Side-chain preferences of an antibody Fv against 6-carboxy-5,6,7,8-tetrahydropterin synthase

A glutamate projecting from a β-strand distinguished this site on bacterial 6-carboxy-5,6,7,8-tetrahydropterin synthase, a surface that also included neighbouring strands, loops and part of a helix. Binding was never measured; all structures and effects described here came from computational prediction.

Target sequence: MTVIHDATNTGGQIVRVTATYSFEAAHFLPKVPEGHKCRRLHGHNYRVDVTVAGGLDARGFVLDYAELDAVVQPIIDELDHRCLNDIPGLDNPTSEILALWLRDRIAKKAGAKPTIRVWETPRYLVEVA

Starting Fv: VH: QVQLVQSGAEVKKPGSSVKVSCKASGGSISSYSIHWVRQAPGQGLEWIGRIYPKFGVTNYNQKFKGRATITADKSTSTAYMELSSLRSEDTAVYYCARKKRRGLGILGYWGQGTLVTVSS VL: QIQLTQSPSSLSASVGDRVTITCSASSSVALFYWYQQKPGKAPKAWIYYASNLQSGVPSRFSGSGSGTDYTLTISSLQPEDFATYYCQQSSDSTWTFGGGTKVEIK

The predicted pose of the binder on its target:
């Protein structure tokens, strides 16, 4: 399923739509040195931005916000109030690995590859396209 | 339809401890973190900490670290906040709160509040 | 430890006035919210992710901002908007509230 069309059909404009999600989850990082505080189970408030790009449809949308939420929200709910290490593919749940995991899950359901941004802390984000 | 029902008001002497309870009805507490927030008379809101009841993982405001202890009993769907070494400055209404739905971080359900008065 | 500074601490305005409340963070924040609290009641969730209105919040309310600087605006103040408004952030593993802004109607 292809949602992006030749930019000349939309006046040469590609439009990005971003929705913000959050969840709370516990994790530990098994590959950091012993004695490192992140090796013990701890929790974070995660922010996730999901960006989808494309040309405008006949309604003037890249996509409907409700349709984006219908794809993304269930995936966020799989993470929320969980220990991330118990989720297939997240046995070493760094922000980088989490962002890749999210992109792949959302792309499979949406039929288009989103840009994902993850904040584990306020000063640092990870972006995967 | 979730309700958070807190224990009743308490009057305490300086140096003692208080333990406030917060019981969830219409849902289990194990599905969501429970937060504790206080408000001194005429003052603003102050976050104390939270617990993820499923994992027993807690986070505290640094101001209360060493004095506040947050626990949960999943079998009774009840969270607890204990504050030790009470001072008059700890006189406040203490609230428990949780978010309304998964994936949205804003606190949408609040208990009725518990007034704790610390006086000699 | 991120500190949130609200300004002003209180204000009085007339029905129909445009009201703006600011909240400044000591460093950049990722998740930002507003609450409304009326006297004797628990706070109500009001605005999430800086700019999204909770269900039931009148459209005269709006929020904006990113990074360190955030605003809540009431485009045409109504008598029922008498309340104290609090900003809040929840980045990382901690939560911080601003000091509050009390809005009084003349």
């Amino acid at each position: 399923m292809t949602v992006i069309h030749d930019a000349t059909n939309t006046g040469g404009q590609i439009v990005r739509v971003t929705a913000t999600y959050s969840f709370e989850a516990a994790h530990f990082l098994p590959k950091v040195p012993e004695g490192h505080k992140c090796r013990r189970l701890h929790g974070h408030n995660y922010r996730v931005d999901v960006t989808v790009a494309g040309g405008l449809d006949a309604r003037g949308f890249v996509l409907d916000y409700a349709e984006l939420d219908a794809v993304v929200q269930p995936i966020i709910d799989e993470l929320d109030h969980r220990c991330l290490n118990d989720i297939p593919g997240l046995d070493n749940p760094t922000s980088e690995i989490l962002a890749l995991w999210l992109r792949d899950r959302i792309a499979k359901k949406a039929g288009a590859k989103p840009t994902i941004r993850v904040w584990e802390t306020p000063r640092y984000l990870v972006e995967v396209a | 339809q979730v309700q958070l029902v807190q224990s009743g008001a308490e009057v305490k002497k300086p140096g003692s401890s208080v333990k406030v309870s917060c019981k969830a009805s219409g849902g289990s507490i194990s599905s969501y973190s429970i937060h504790w927030v206080r408000q001194a008379p005429g003052q603003g809101l102050e976050w104390i900490g939270r617990i993820y009841p499923k994992f027993g993982v807690t986070n505290y405001n640094q101001k209360f670290k060493g004095r506040a202890t947050i626990t949960a009993d999943k079998s009774t769907s009840t969270a607890y906040m204990e504050l030790s070494s009470l001072r008059s400055e700890d006189t406040a209404v203490y609230y428990c709160a949780r978010k309304k739905r998964r994936g949205l971080g804003i606190l949408g359900y609040w208990g009725q509040g518990t007034l704790v008065t610390v006086s000699s | 430890q991120i500190q949130l500074t609200q300004s002003p601490s209180s204000l009085s305005a007339s029905v129909g006035d445009r009201v703006t409340i600011t909240c400044s963070a000591s460093s950049s924040v990722a998740l930002f919210y507003w609450y409304q609290q009326k006297p004797g009641k628990a706070p109500k969730a009001w605005i999430y992710y800086a700019s999204n209105l909770q269900s039931g919040v009148p459209s005269r309310f709006s929020g904006s901002g990113s990074g360190t600087d955030y605003t809540l605006t009431i485009s045409s103040l109504q008598p029922e908007d008498f309340a104290t408004y609090y900003c809040q952030q929840s980045s990382d593993s901690t939560w911080t509230f601003g000091g509050g802004t009390k809005v009084e109607i003349k």

Binder residues are marked HC (heavy chain) or LC (light chain) and numbered sequentially along each chain. Unmarked residues belong to the target. Each round was compared with the parent sequence, the best design up to that point.

Round 1 combined HC p.Gly103Ala with LC p.Tyr49Asn. The glycine backbone had hydrogen-bonded to Ser22 and Asp80, while the tyrosine lay across Thr20, Tyr21 and Ser22, hydrogen-bonding to the last. The pair was predicted to be harmful. The variant could not be placed reliably on the target; a restricted loop backbone or the missing aromatic ring might have been responsible.

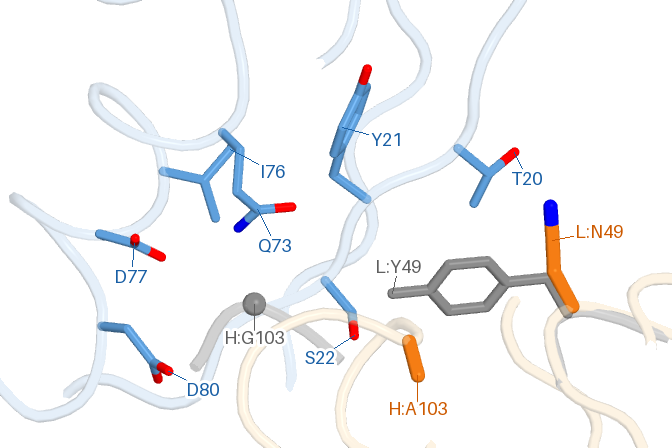
HC p.Gly103Ala and LC p.Tyr49Asn overlaid on the parent pose near Ser22 and Asp80, with old side chains gray, new ones orange and target residues blue. In every panel, a dashed line is a polar contact in that particular model; the description keeps to bonds found in a majority of the models.

Round 2 introduced HC p.Phe55Tyr, where the phenylalanine had rested against Arg82 and Cys83. This mutation was predicted to be helpful and entered the parent sequence. Tyrosine kept both contacts and added a hydrogen bond to the Cys83 backbone. Its hydroxyl probably anchored the ring, outweighing a lost contact between HC Tyr52 and Gly43.

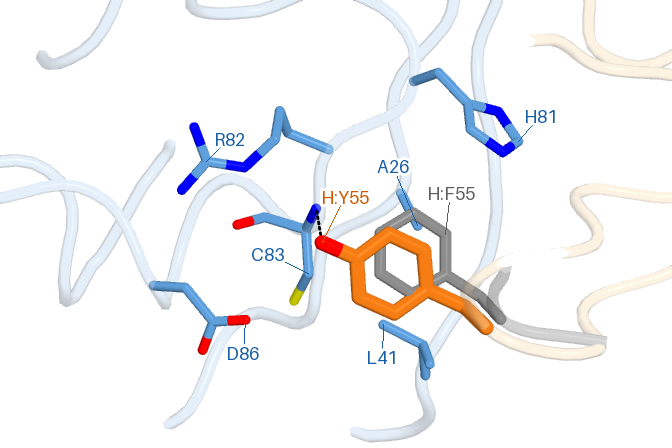
HC p.Phe55Tyr beside Arg82 and Cys83.

In round 3, HC p.Tyr32Arg replaced a residue that grazed His81, and HC p.Ser33Asp replaced a hydrogen-bond partner of Glu24. Together they were predicted to be strongly harmful. No dependable complex emerged. Repulsion between the new aspartate and Glu24 was a plausible cause, although the arginine could not be excluded.

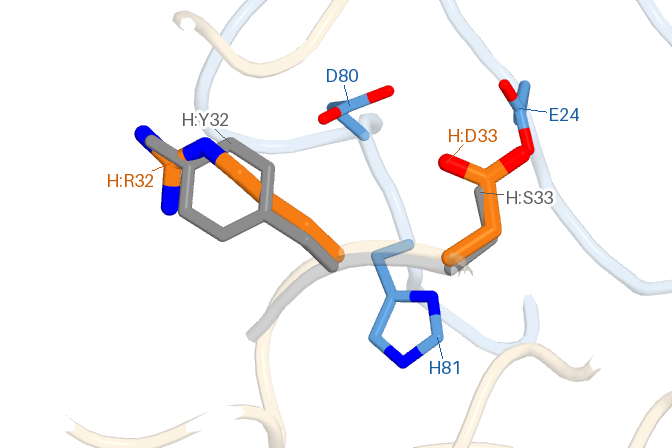
HC p.Tyr32Arg and HC p.Ser33Asp overlaid on the parent pose near Glu24 and His81.

Round 4 paired HC p.Tyr32Phe, at the same marginal His81 contact, with LC p.Leu31Lys, where leucine had leaned on Ser22 and Arg47. The prediction was a very harmful change, with the binding geometry left uncertain. Lysine may have brought an unwelcome positive charge near Arg47, but its effect was not isolated.

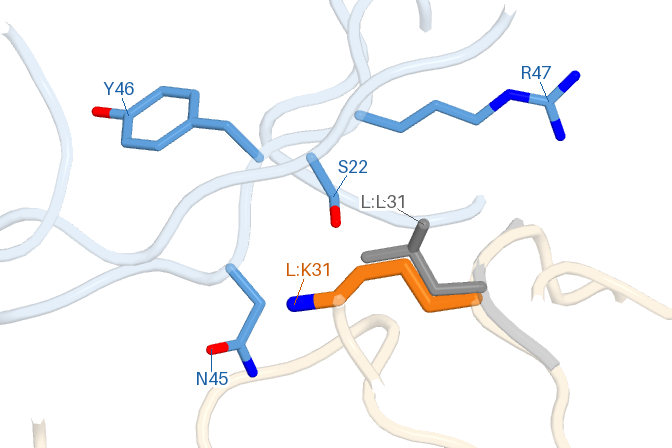
LC p.Leu31Lys overlaid on the parent pose near Ser22 and Arg47.

HC p.Ser31Tyr and HC p.Tyr52Val made up round 5. The serine had only brushed His81, whereas the tyrosine had covered Glu24, Ala25 and His81. This combination was predicted to be severely harmful and gave no trustworthy arrangement of the complex. Short, branched valine may have fitted that surface poorly, or the new tyrosine may have crowded His81.

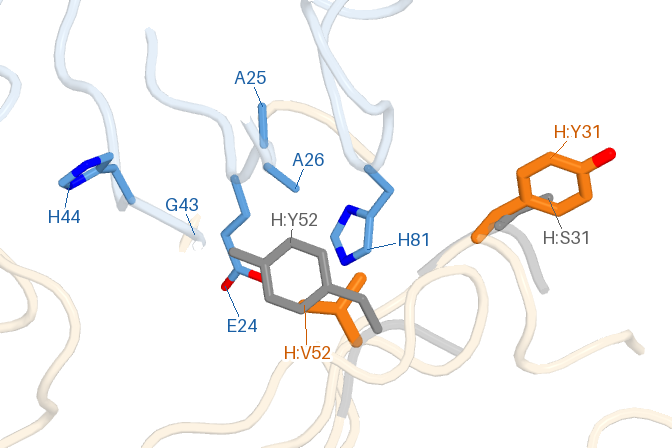
HC p.Ser31Tyr and HC p.Tyr52Val near Glu24, Ala25 and His81.

Round 6 tested HC p.Gly105Leu with LC p.Ser90Asn. The glycine had made a backbone hydrogen bond to Ser22, and the serine had scarcely reached Asn45. Predicted to be helpful as a pair, both were carried forward. Leucine lay against Ser22, Phe23, Glu24 and Asn45, the asparagine backbone hydrogen-bonded to Asn45, and HC Lys99 gained a salt bridge with Glu24. Filling the space over the strand probably helped to offset two hydrogen bonds lost elsewhere, though this round could not apportion the credit.

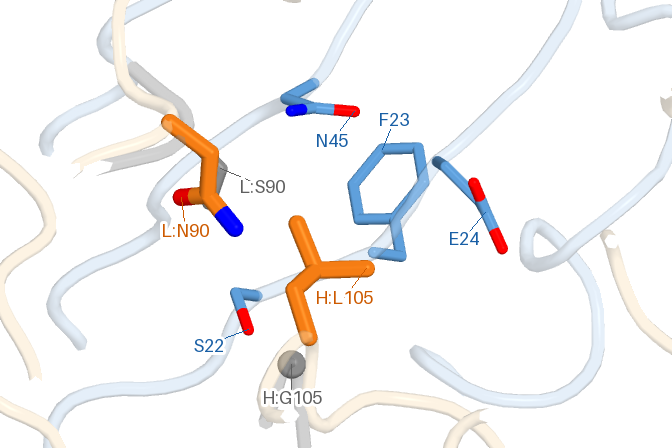
HC p.Gly105Leu and LC p.Ser90Asn with Ser22, Phe23, Glu24 and Asn45.

In round 7, LC p.Ser28Gly removed a side chain at the fringe of Pro122. It was predicted to be harmless but brought no gain, and the parent sequence stood. Glycine made equally little contact, suggesting that the serine contributed little.

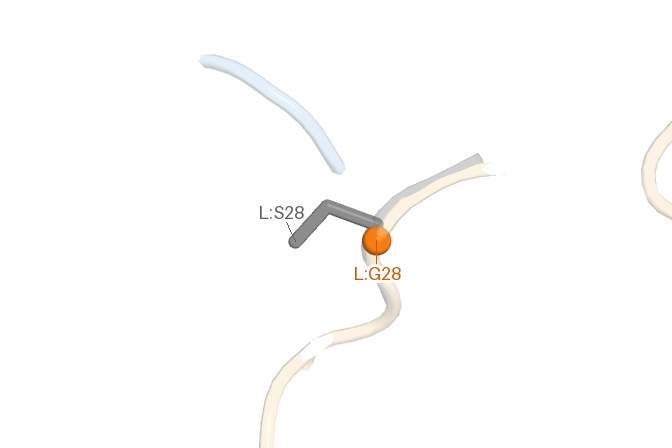
LC p.Ser28Gly, with no target residue close enough to be drawn.

Round 8 applied HC p.Leu105His to the leucine spanning Ser22, Phe23, Glu24 and Asn45. A strongly harmful effect was predicted. Histidine still met the first three and hydrogen-bonded to the backbones of Phe23 and Glu24, but lost Asn45. Those bonds apparently did not repay the cost of burying a polar ring in place of a hydrophobic side chain.

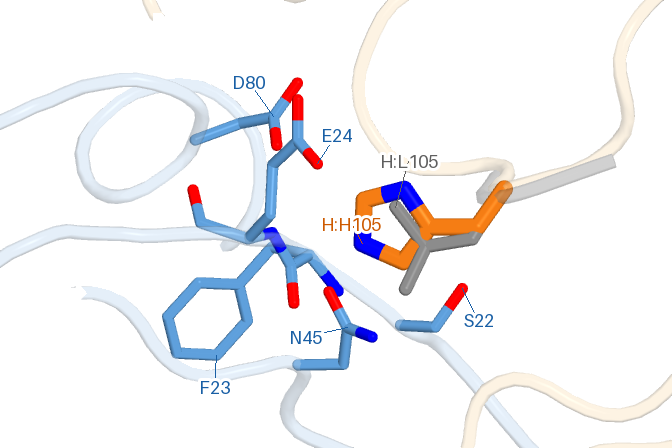
HC p.Leu105His among Ser22, Phe23, Glu24 and Asn45.

Round 9 joined HC p.Tyr52Met to LC p.Ser93Lys. The tyrosine had contacted Glu24, Ala25, Ala26 and His81 and hydrogen-bonded to the Ala25 backbone; the serine had touched His44 and bonded to the Asn45 backbone. The pair was predicted to be helpful and was retained. Methionine kept only Ala25 and His81, and lysine only His44. HC Tyr55 reached Leu41 and the HC Gly103 backbone bonded to Asp80, but other polar interactions disappeared. The contacts did not readily explain the improvement, although flexible methionine may have let its loop settle differently.

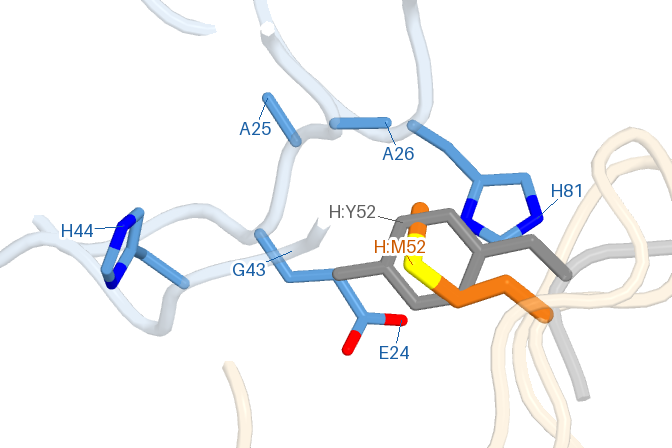
HC p.Tyr52Met near Glu24, Ala25, Ala26 and His81.

Round 10, HC p.Tyr55Phe, removed the hydroxyl from a tyrosine that bonded to the Cys83 backbone and sat against Ala26, Leu41, Arg82 and Cys83. The reversion was predicted to be harmful. Phenylalanine preserved this packing and added His81 but lacked the hydrogen bond, supporting the interpretation of round 2.

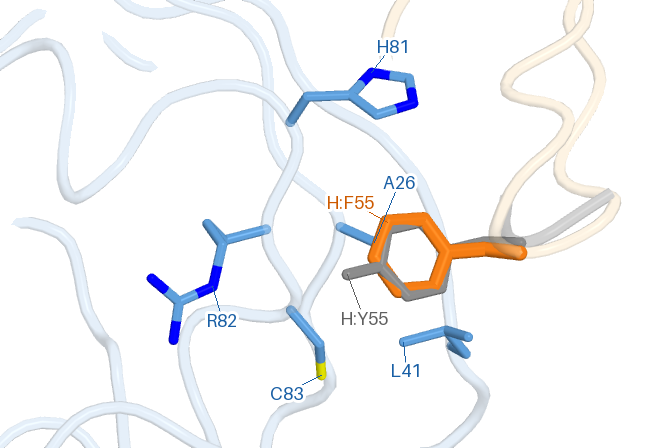
HC p.Tyr55Phe among Ala26, Leu41, His81, Arg82 and Cys83.

In round 11, HC p.Lys99Glu reversed the charge of a salt-bridge partner of Asp80. This single mutation was predicted to be highly harmful, and no convincing binding mode was found. A carboxylate near both Asp80 and Glu24 probably turned attraction into repulsion.

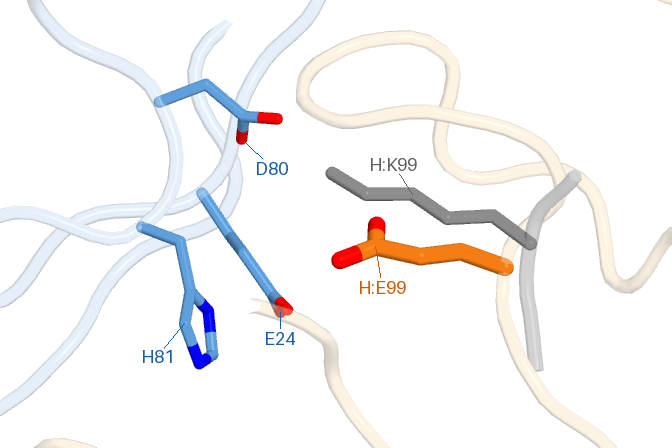
HC p.Lys99Glu overlaid on the parent pose near Glu24 and Asp80.

Round 12 comprised HC p.Leu104Phe and LC p.Tyr49His. The leucine had skimmed Ser22, while the tyrosine covered Thr20 to Ser22 and bonded to both the backbone and side chain of Ser22. The predicted result was harmful. Phenylalanine remained peripheral; histidine kept the packing and side-chain bond but moved the backbone bond to Thr20. The smaller ring may have matched the strand less well, though either mutation could have contributed.

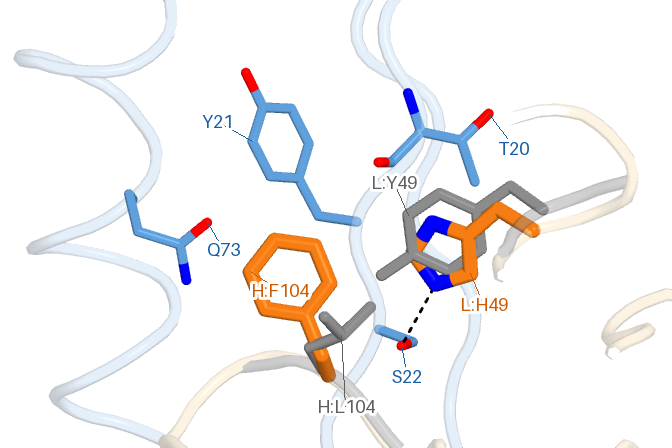
HC p.Leu104Phe and LC p.Tyr49His near Thr20, Tyr21, Ser22 and Gln73.

HC p.Met52Ile, in round 13, altered the residue lying against Ala25 and His81. It was predicted to be very harmful. Isoleucine touched only His81, and HC Gly103 lost its bond to Asp80, although several polar contacts returned elsewhere. Taken with the earlier valine variant, this suggested that branching close to the backbone suited the position poorly.

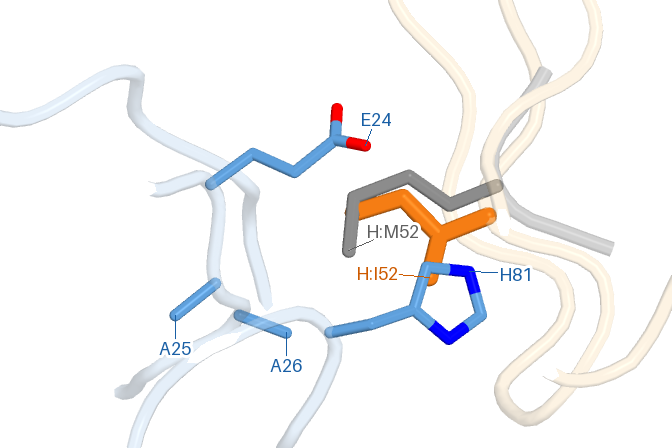
HC p.Met52Ile beside Ala25 and His81.

Round 14 brought together HC p.Arg101Thr, at a faint contact with Gln73, and HC p.Leu105Ser, at the leucine covering Ser22 to Glu24 and Asn45. The two were predicted to be severely harmful. Threonine made no persistent contact, and serine offered only hydrogen bonds to Ser22. Loss of hydrophobic packing was the likelier cause, given round 8, but was not tested separately here.

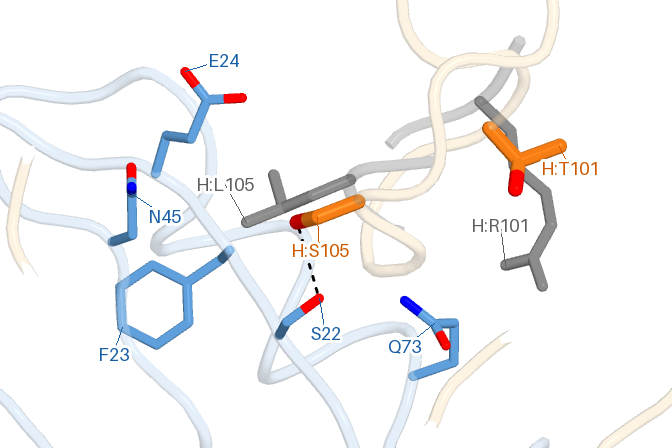
HC p.Arg101Thr and HC p.Leu105Ser near Ser22, Glu24, Asn45 and Gln73.

In round 15, HC p.Lys54His replaced a positive charge lying close to the likewise positive Arg82. The change was predicted to be harmless, with no real advantage, and was not kept. Histidine did not engage the target consistently. Any relief of repulsion may have been small, or offset by LC contacts lost at Ser22 and Asn45.

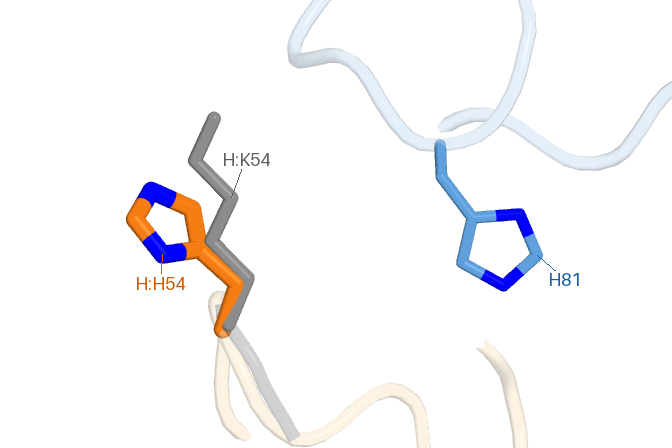
HC p.Lys54His near His81.

Round 16 combined HC p.Ser30Lys with LC p.Leu31Phe. The serine backbone had bonded to His81, and the leucine had rested on Ser22 and Arg47. The outcome was predicted to be strongly harmful. Lysine preserved the backbone bond, whereas phenylalanine left Ser22 to lie along Asn45, Tyr46 and Arg47, and LC Asn90 lost its bond to Asn45. The ring may have been too bulky, although the lysine's share remained unknown.

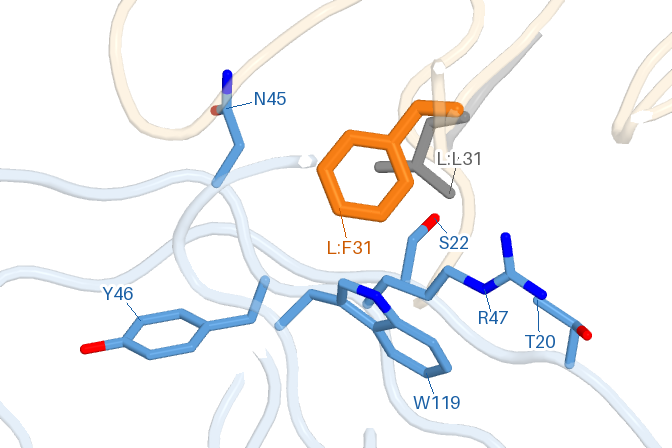
LC p.Leu31Phe near Ser22, Asn45, Tyr46 and Arg47.

The best design was therefore that of round 9, carrying HC p.Tyr52Met, HC p.Phe55Tyr, HC p.Gly105Leu, LC p.Ser90Asn and LC p.Ser93Lys. It ranked far above the starting Fv, and its interface was predicted with moderate confidence.

Final Fv: VH: QVQLVQSGAEVKKPGSSVKVSCKASGGSISSYSIHWVRQAPGQGLEWIGRIMPKYGVTNYNQKFKGRATITADKSTSTAYMELSSLRSEDTAVYYCARKKRRGLLILGYWGQGTLVTVSS VL: QIQLTQSPSSLSASVGDRVTITCSASSSVALFYWYQQKPGKAPKAWIYYASNLQSGVPSRFSGSGSGTDYTLTISSLQPEDFATYYCQQNSDKTWTFGGGTKVEIK

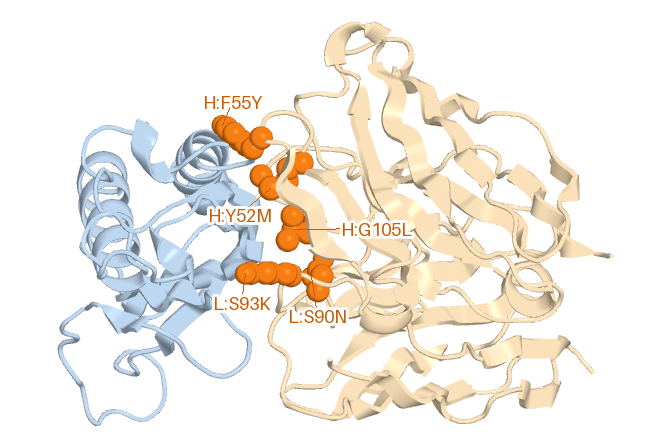
The final complex, with the target pale blue, the binder pale orange and side chains that differ from the start as orange spheres.

Overall, the predictions favoured a binder that covered the strand from Thr20 to Ala26 and complemented the acidic Glu24 and Asp80. Single mutations supported hydrophobic leucine at HC 105, methionine over isoleucine at HC 52, tyrosine at HC 55 to bond with the Cys83 backbone, and positively charged lysine at HC 99. Paired mutations pointed less firmly to keeping HC Ser33, HC Gly103, LC Leu31 and LC Tyr49. The predictions disfavoured acidic side chains facing Glu24 or Asp80, β-branching at HC 52, lysine or a bulky ring at LC 31, and polar replacements at HC 105, even those that added hydrogen bonds.